The target is a bacterial pyrrolidone-carboxylate peptidase: MRVLVYGFGPYGRFRDNITAKIVKQLPKSDDLKKIVFPVRFNRKQFVQALKRNRPDAVLGLGQSSRQRIEVESSAANRKRAQASHRPKRISTNGPTHRRTTLKIKTGRQAGKSTNAGDYVCNYSMYIMLDHIAREHLRILFAFVHIPHDYDRRKASRFVQRVLRQCRPGAKRSIAS

The starting design is an 80-residue minibinder: SILAAYRAMSEKAREVFRAFLDLLAARGGKDVVNDFMRFFSKRYPKRSRADADALDALMHEMAERGFDGLSAEELERRVR

A model of the two together, with the target as the first chain:
């Protein structure tokens, strides 16, 4: 199973992004493609990543101001580049939401979220899920928000555990 | 806008953001800006989901516009 994992780079005056650091530090593997995207509302960068890499699964990572790691269940068909503006649809004739298709075991470290926001993280989710659905691609997709101030080692271990669940020959987690 | 995100904040979050703006005004410099979320984590570690979302909106606005010309006094004046 080929997995594409992605995160985001610096944005404006905020030079650090925990997801870029996590992605860059993931152990290399022939079945793992790693991308750090610029923080932009750019459909092409997300669609081209799917076309070029042809992954079996995608794991997106975004940073948040939340207290815990959260697995997003859906992406909303809305983007708001500026807080003062009305949200715009990402796809004019797409559904109001697209649900994730890659199941992640959260354990005790993470929670579930039903609102990925309306900025670039949510945008990346919706664009990729919408493209997968419209093109009938056999690609599973999940997205995880990681607190920007979370312990990076613990966050990296969580991400690696999720990636092990996605790969060929992976065993179900040890029963607790 | 920054004002819209600030209005969405609880009083606790507003207090912490104002303290950050006062620190920035007193010290200046890009190093203070880079520590924004660390500053919040120290002063408001158990923030509500609503405040976390408002903080994310603030970060998005400030990443584009920066903090120049922004003051605690002006924000409070406009919120009243």
């Amino acid at each position: 199973m080929r997995v594409l994992v992605y995160g985001f780079g610096p944005y404006g005056r905020f030079r650090d992004n925990i997801t870029a650091k996590i992605v860059k530090q993931l152990p290399k593997s022939d079945d793992l493609k790693k991308i750090v995207f610029p923080v932009r509302f750019n459909r092409k960068q997300f669609v081209q990543a799917l076309k070029r890499n042809r992954p079996d699964a995608v794991l997106g990572l975004g940073q948040s101001s939340r207290q815990r790691i959260e697995v997003e269940s859906s992406a909303a068909n809305r983007k708001r580049a500026q807080a003062s503006h009305r949200p715009k649809r990402i796809s004019t004739n797409g559904p109001t939401h697209r649900r994730t298709t890659l199941k992640i075991k959260t354990g005790r470290q993470a929670g579930k979220s039903t609102n990925a926001g309306d900025y670039v993280c949510n945008y990346s989710m919706y664009i990729m899920l919408d493209h997968i659905a419209r093109e009938h691609l056999r690609i599973l997709f999940a997205f995880v928000h990681i607190p920007h101030d979370y312990d990076r080692r613990k966050a990296s271990r969580f991400v690696q555990r999720v990636l092990r669940q996605c790969r060929p020959g992976a065993k179900r987690s040890i029963a607790s | 806008s920054i004002l819209a995100a600030y209005r969405a904040m609880s009083e606790k979050a507003r207090e912490v953001f104002r303290a950050f703006l006062d620190l920035l005004a007193a010290r200046g410099g890009k190093d203070v800006v880079n520590d924004f979320m660390r500053f919040f984590s120290k002063r408001y570690p158990k923030r509500s989901r609503a405040d976390a979302d408002a903080l994310d909106a603030l970060m998005h606005e400030m990443a584009e516009r920066g903090f120049d010309g922004l003051s605690a006094e002006e924000l409070e004046r406009r919120v009243r």

The site is made mostly of target loops, including Tyr11 to Arg15, Ser65 to Gln67, Arg80 to Ser84, Tyr119, His148 and Asp149. The binder meets it with its third and fourth helices and the loop between them. All structures and effects here are computed, and none has been confirmed by experiment. Each variant is compared with the template, the best design so far, and its substitutions are kept only if it comes out ahead.

Suppose you need a binder at least as good as the template: does the variant with R49Y and M62E clear that bar? No, it is predicted to fall far short. In the template, binder Arg49 forms a salt bridge with target Glu70 and hydrogen bonds to Ser113 and the Asn115 backbone, while binder Met62 rests on target Phe14. The variant has no reliable placement. Tyrosine cannot supply the salt bridge and glutamate puts a charge beside an aromatic ring, so either could be responsible.

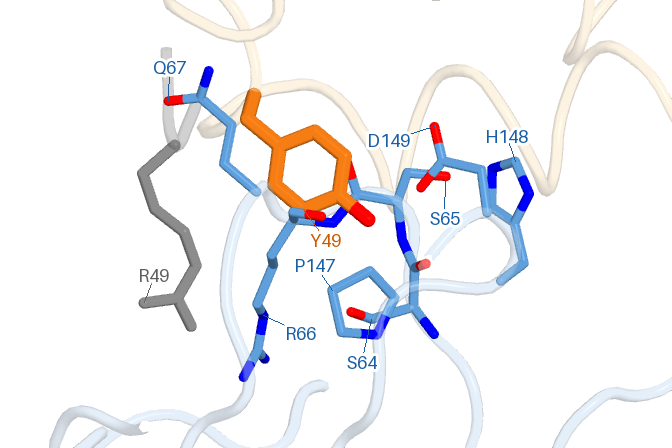
R49Y near target Ser65, Arg66 and Gln67, with the variant laid onto the earlier pose, the old side chain gray, the new one orange and target residues blue. Throughout, dashed lines are the polar contacts of just the one model drawn; a bond that most other predictions lack is treated as absent in the text.

Were the binder to carry S1L and D31Q, how would it fare? It would likely be on par with the template. Binder Ser1 only grazes target Ala83 and Ser84, and leucine grazes just Ser84. Position 31, in the third helix, makes no lasting contact as either aspartate or glutamine, so little changes at the interface.

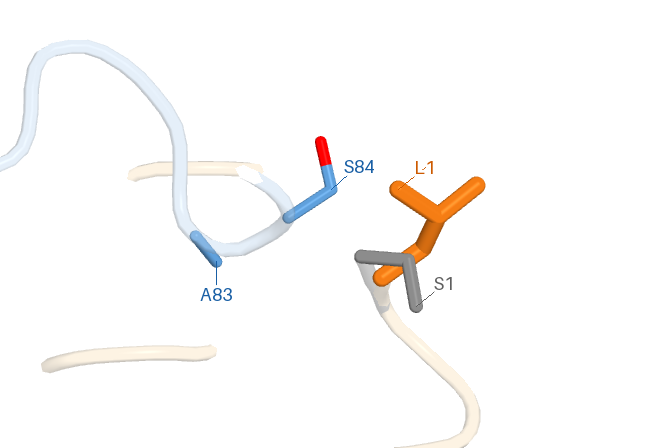
S1L beside target Ala83 and Ser84.

How does the variant with D31V and D56N bind compared with the template? It is predicted to bind far more weakly, and cannot be placed with confidence. Binder Asp56, in the fourth helix, lies against target Ser64 and Ser65 and hydrogen bonds to both the backbone and side chain of Ser65. Asparagine trades an acceptor oxygen for a donor group, which may upset that arrangement. Valine at the non-contacting position 31 could also matter, since it suits helices poorly.

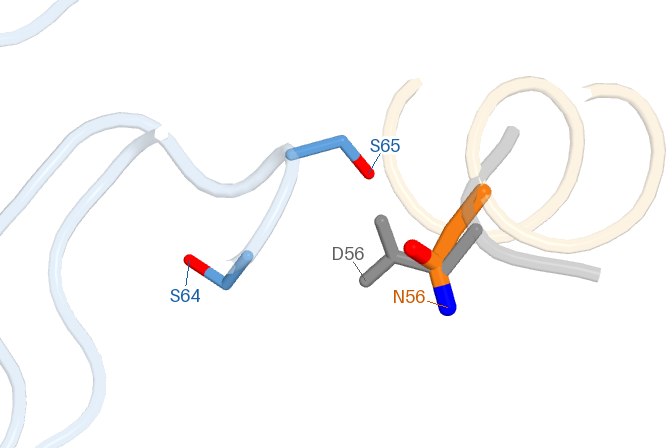
D56N beside target Ser64 and Ser65.

What is the verdict on P45S with E61L? Neutral, with predicted binding about unchanged. Binder loop residue 45 bonds to target Gln67 through its backbone, which serine does as well as proline. Leucine at 61 keeps glutamate's contact with target Ala83 but loses the hydrogen bond to its backbone, while binder Asn34 gains contact with target Arg15.

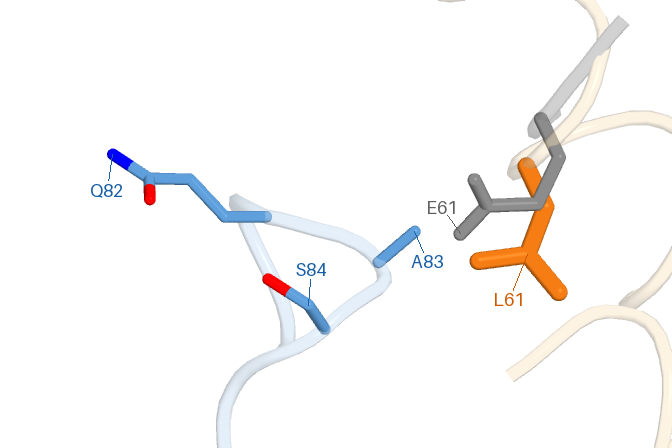
E61L near target Gln82, Ala83 and Ser84.

Does the variant with D56W, H60M and R65K at least match the template? No, its predicted binding is weaker, and it sits differently on the target. Tryptophan gives up Asp56's bonds to target Ser65, instead bonding to the Ala81 backbone and touching Gln82, Ala83 and Tyr119. Binder residue 60 moves from target Tyr119 to Phe41, and residue 65 loses a faint contact with target Arg13. A bulky ring in place of a small polar anchor plausibly drives the shift, though it is not tested alone.

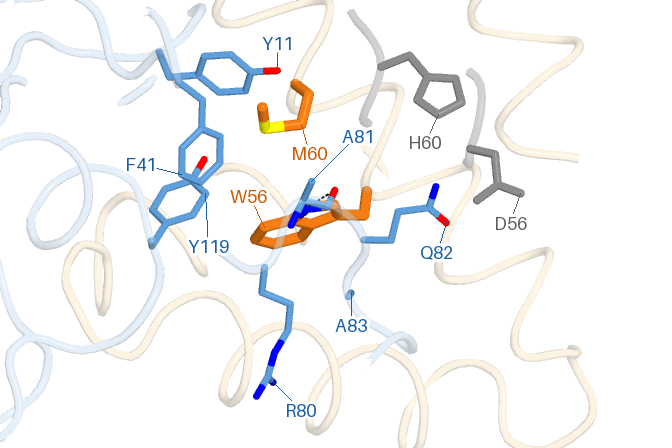
D56W and H60M near target Phe41, Ala81, Gln82 and Tyr119, with the old binder laid onto the new pose.

How would a binder carrying A4H and N34Q fare? Likely better, and this variant becomes the template. Position 4, in the first helix, has no persistent contact before or after. In the third helix, Asn34 only brushes target Arg13 and Arg15, whereas Gln34 lies against Arg15 and hydrogen bonds to its backbone. Glutamine's extra methylene may provide the reach, although the two substitutions are not separated.

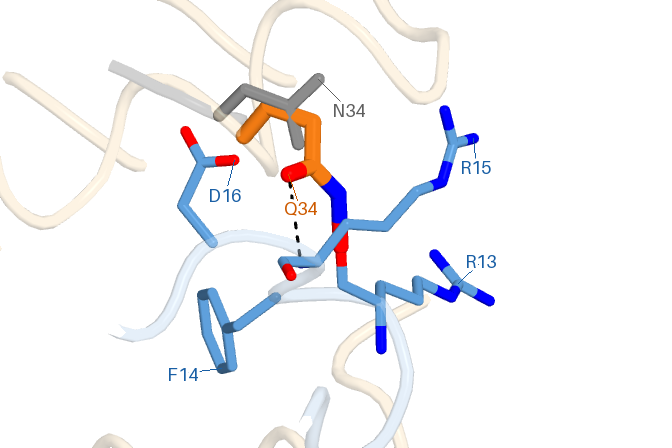
N34Q beside target Arg13, Phe14, Arg15 and Asp16.

How does binding change with V33I, R47K and H60Q? It is modelled as much weaker, with no dependable structure for the complex. Three template contacts are involved: binder Val33 with target Arg13 and Phe14, binder His60 with target Tyr11 and Tyr119, and binder Arg47 with the target's Ser65 backbone and, through a salt bridge, Asp149. The substitutions are chemically modest, and this variant cannot show which matters.

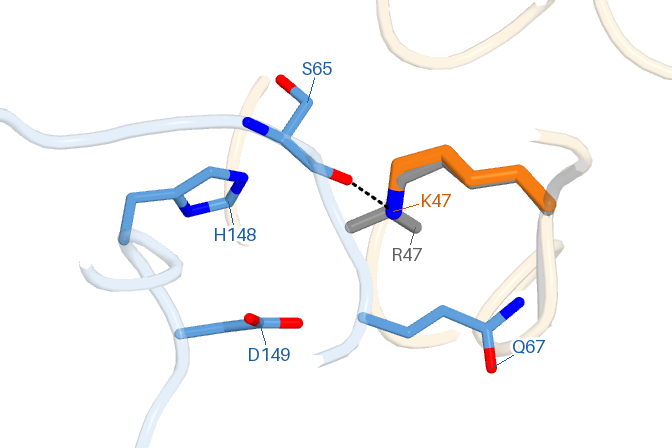
R47K near target Ser65, Gln67, His148 and Asp149.

What is the verdict on just R47K and H60Q? Unfavourable, with weaker predicted binding. Lys47 keeps the bond to the target's Ser65 backbone and adds a backbone bond to Gln67, but the Asp149 salt bridge is gone. Gln60 still touches both target tyrosines. Binder Glu64 gains bonds to target Arg13 and Tyr119, while binder Met62 and Ala63 leave Phe14, and the losses may outweigh the gains. The drop is smaller without V33I, so isoleucine appears to hurt in this particular combination.

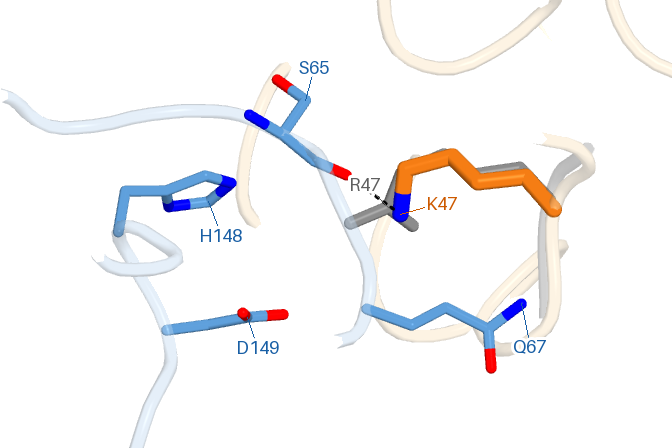
R47K beside target Ser65, Gln67, His148 and Asp149.

Is the variant with E64I and D68E at least as good as the template? Yes, it is predicted to roughly match it. Binder Glu64 hardly reaches target Ala81, whereas isoleucine contacts Tyr11 and bonds through its backbone to Arg13. In the following loop, Glu68 loses the salt bridge that Asp68 makes with target Arg13, and binder Met62 leaves Phe14. Gains and losses may cancel, and the template stays.

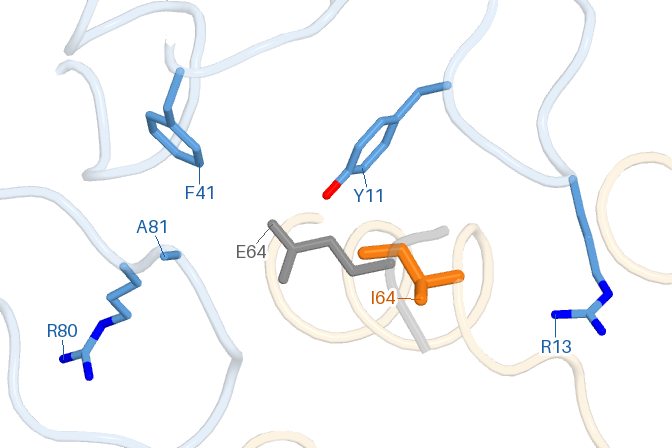
E64I near target Tyr11, Arg13 and Ala81.

If the binder carried V33I and R65E, how would it do? Likely better, and both substitutions are carried forward. Ile33 touches target Arg13 and Phe14 just as valine does, and binder residue 65 swaps a marginal contact with target Gln82 for one with Ala83. The contacts do not explain the gain. Reversing a charge near an arginine-rich site might help, and the effect of V33I seems to depend on the substitutions around it.

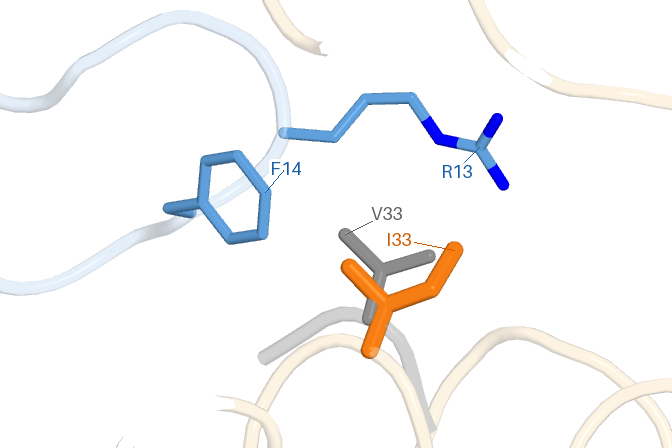
V33I beside target Arg13 and Phe14.

How does the variant with R47K, H60M and E64I bind relative to the template? It is predicted to bind more tightly, and becomes the new template. Met60 keeps histidine's contacts with target Tyr11 and Tyr119 and adds Val39. Ile64 settles against target Ala81, Gln82 and Tyr119, where glutamate only skims the surface. Lys47 rests on target Ser65 without arginine's hydrogen bond, and binder Ser1 and Ser41 gain bonds to target Ser84 and His148. Fuller nonpolar packing around Tyr119 is a plausible cause, but each substitution has appeared in a variant that did not improve, so the credit belongs to the combination.

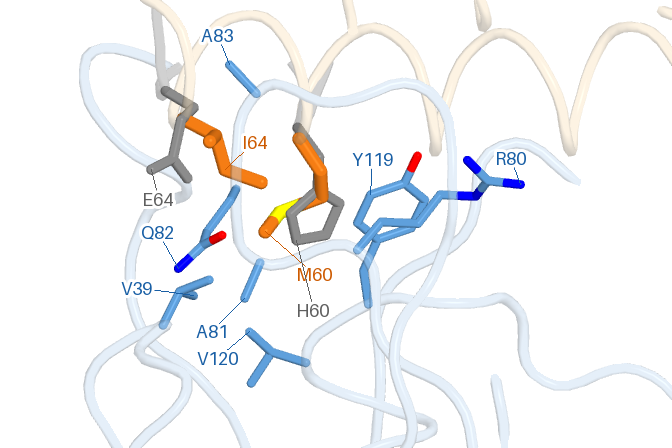
H60M and E64I near target Val39, Ala81, Gln82 and Tyr119.

What is the verdict on S41G with D68L? Strongly unfavourable in the prediction, which finds no trustworthy binding position. Glycine removes the hydroxyl of binder Ser41, which hydrogen bonds to target His148, and may loosen the third helix. Leucine cannot make Asp68's salt bridge with target Arg13. An earlier variant lost that bridge without net harm, which casts some suspicion on the glycine, though leucine may bring its own cost.

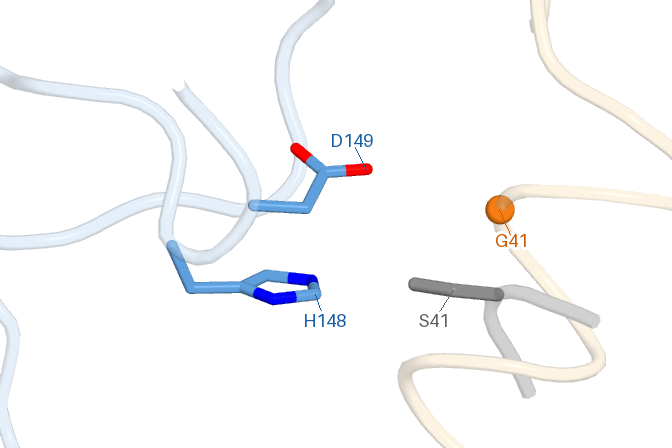
S41G near target His148 and Asp149.

Does a variant with Q34P, D53Y and A57V hold the template's level? No, it is expected to fall well below it. Proline lacks an amide hydrogen and tends to disrupt helices, and the backbone bond between binder residue 34 and target Arg15 disappears, as does Ile33's contact with target Phe14. Tyr53 lies against target Arg66 and Asn115 but forfeits aspartate's salt bridge with Arg66. Val57 touches target Tyr119 as alanine does, so the other two substitutions look the likelier causes.

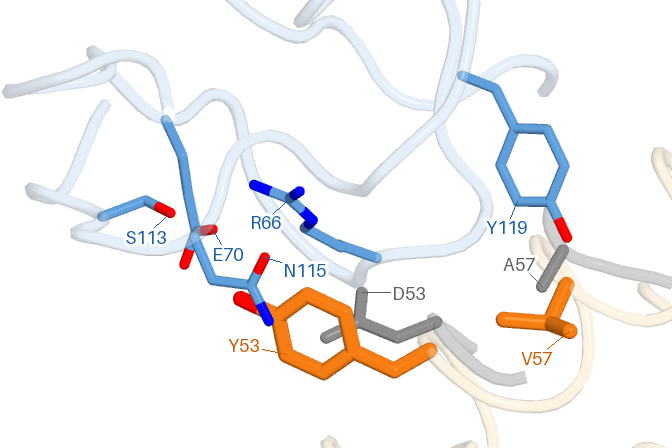
D53Y and A57V near target Arg66, Asn115 and Tyr119.

Were D35Y and E61A introduced, how would the binder fare? Likely far worse. Binder Asp35 forms a salt bridge with target Arg15, while tyrosine finds no stable partner. Binder Glu61 lies against target Tyr119 and hydrogen bonds to it, and alanine scarcely reaches it. Leucine at 61 was tolerated in an earlier template, so the cost may come from the lost side-chain bulk, from the lost bridge at 35, or from both.

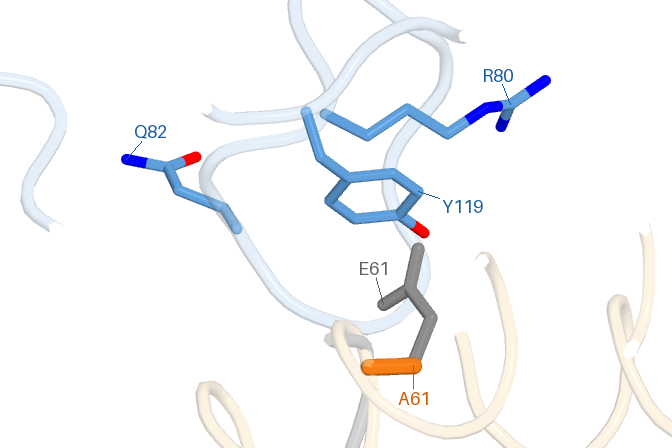
E61A near target Arg80, Gln82 and Tyr119.

How does the variant with R49I and A52F compare in binding? It is predicted to bind much more weakly, and its placement is uncertain. Isoleucine cannot reproduce the links from binder Arg49 to target Glu70 and Ser113. Binder Ala52 fits against target Ser65 and Arg66, where phenylalanine may lack room. Both variants that replace Arg49 do badly, suggesting that it matters despite the like charge of nearby target Arg66, but each carries a second substitution.

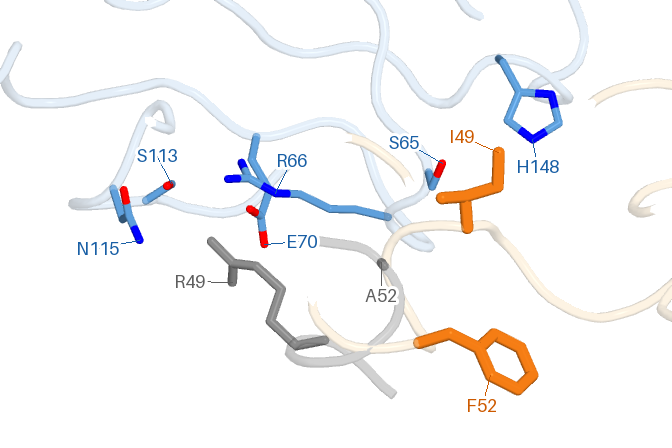
R49I and A52F near target Ser65, Arg66, Glu70 and Ser113, with the variant laid onto the earlier pose.

What is the verdict on K46M, A57F and E65F? Very unfavourable for predicted binding, with no credible arrangement of the two chains. Binder Lys46 is only in light contact with target Gln67, while binder Ala57 sits against target Tyr119 and Glu65 against Ala83. Two new phenylalanine rings may crowd this face of the fourth helix, though the variant's contacts cannot be read.

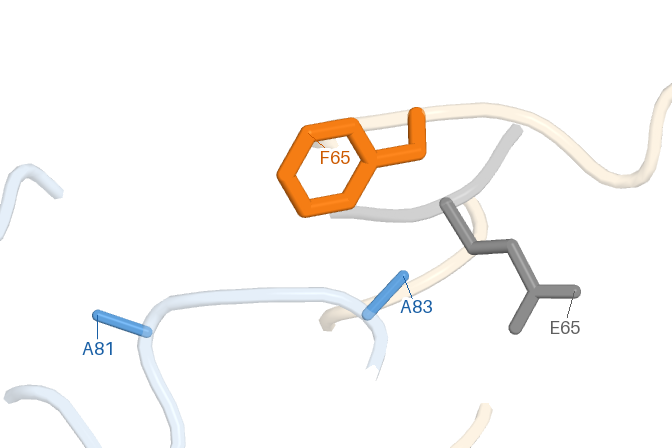
E65F near target Ala81 and Ala83, with the variant laid onto the earlier pose.

The best design overall carries A4H, V33I, N34Q, R47K, H60M, E64I and R65E. It has a confidently modelled interface and is predicted to bind far better than the start: SILHAYRAMSEKAREVFRAFLDLLAARGGKDVIQDFMRFFSKRYPKKSRADADALDALMMEMAIEGFDGLSAEELERRVR

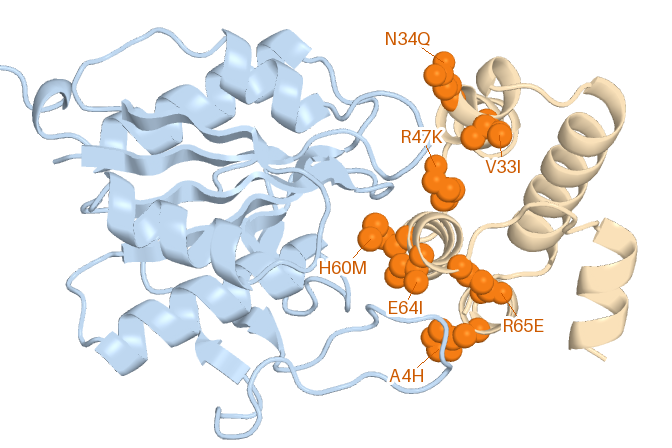
The whole final complex, with the target pale blue, the binder pale orange and side chains that differ from the start as orange spheres.

For this target, the predictions favor a binder that combines polar anchors with nonpolar packing, though the evidence comes from grouped substitutions. The anchors are binder Asp56 for target Ser65, Arg49 for target Glu70 and Ser113, and Ser41 for target His148. Aspartates at binder positions 35, 53 and 68 pair with target Arg15, Arg66 and Arg13, with the last bridge appearing more dispensable. Glutamine suits position 34, beside target Arg15.

For packing, the predictions favor binder Ile33, Phe36, Met59 and Met62 around target Phe14, and Met60 and Ile64 around target Tyr119, with Glu61 bonding to that tyrosine. They argue against large aromatic side chains at binder positions 52, 56 and 57, proline or glycine at contact positions in the third helix, and replacing the charged anchors with neutral residues.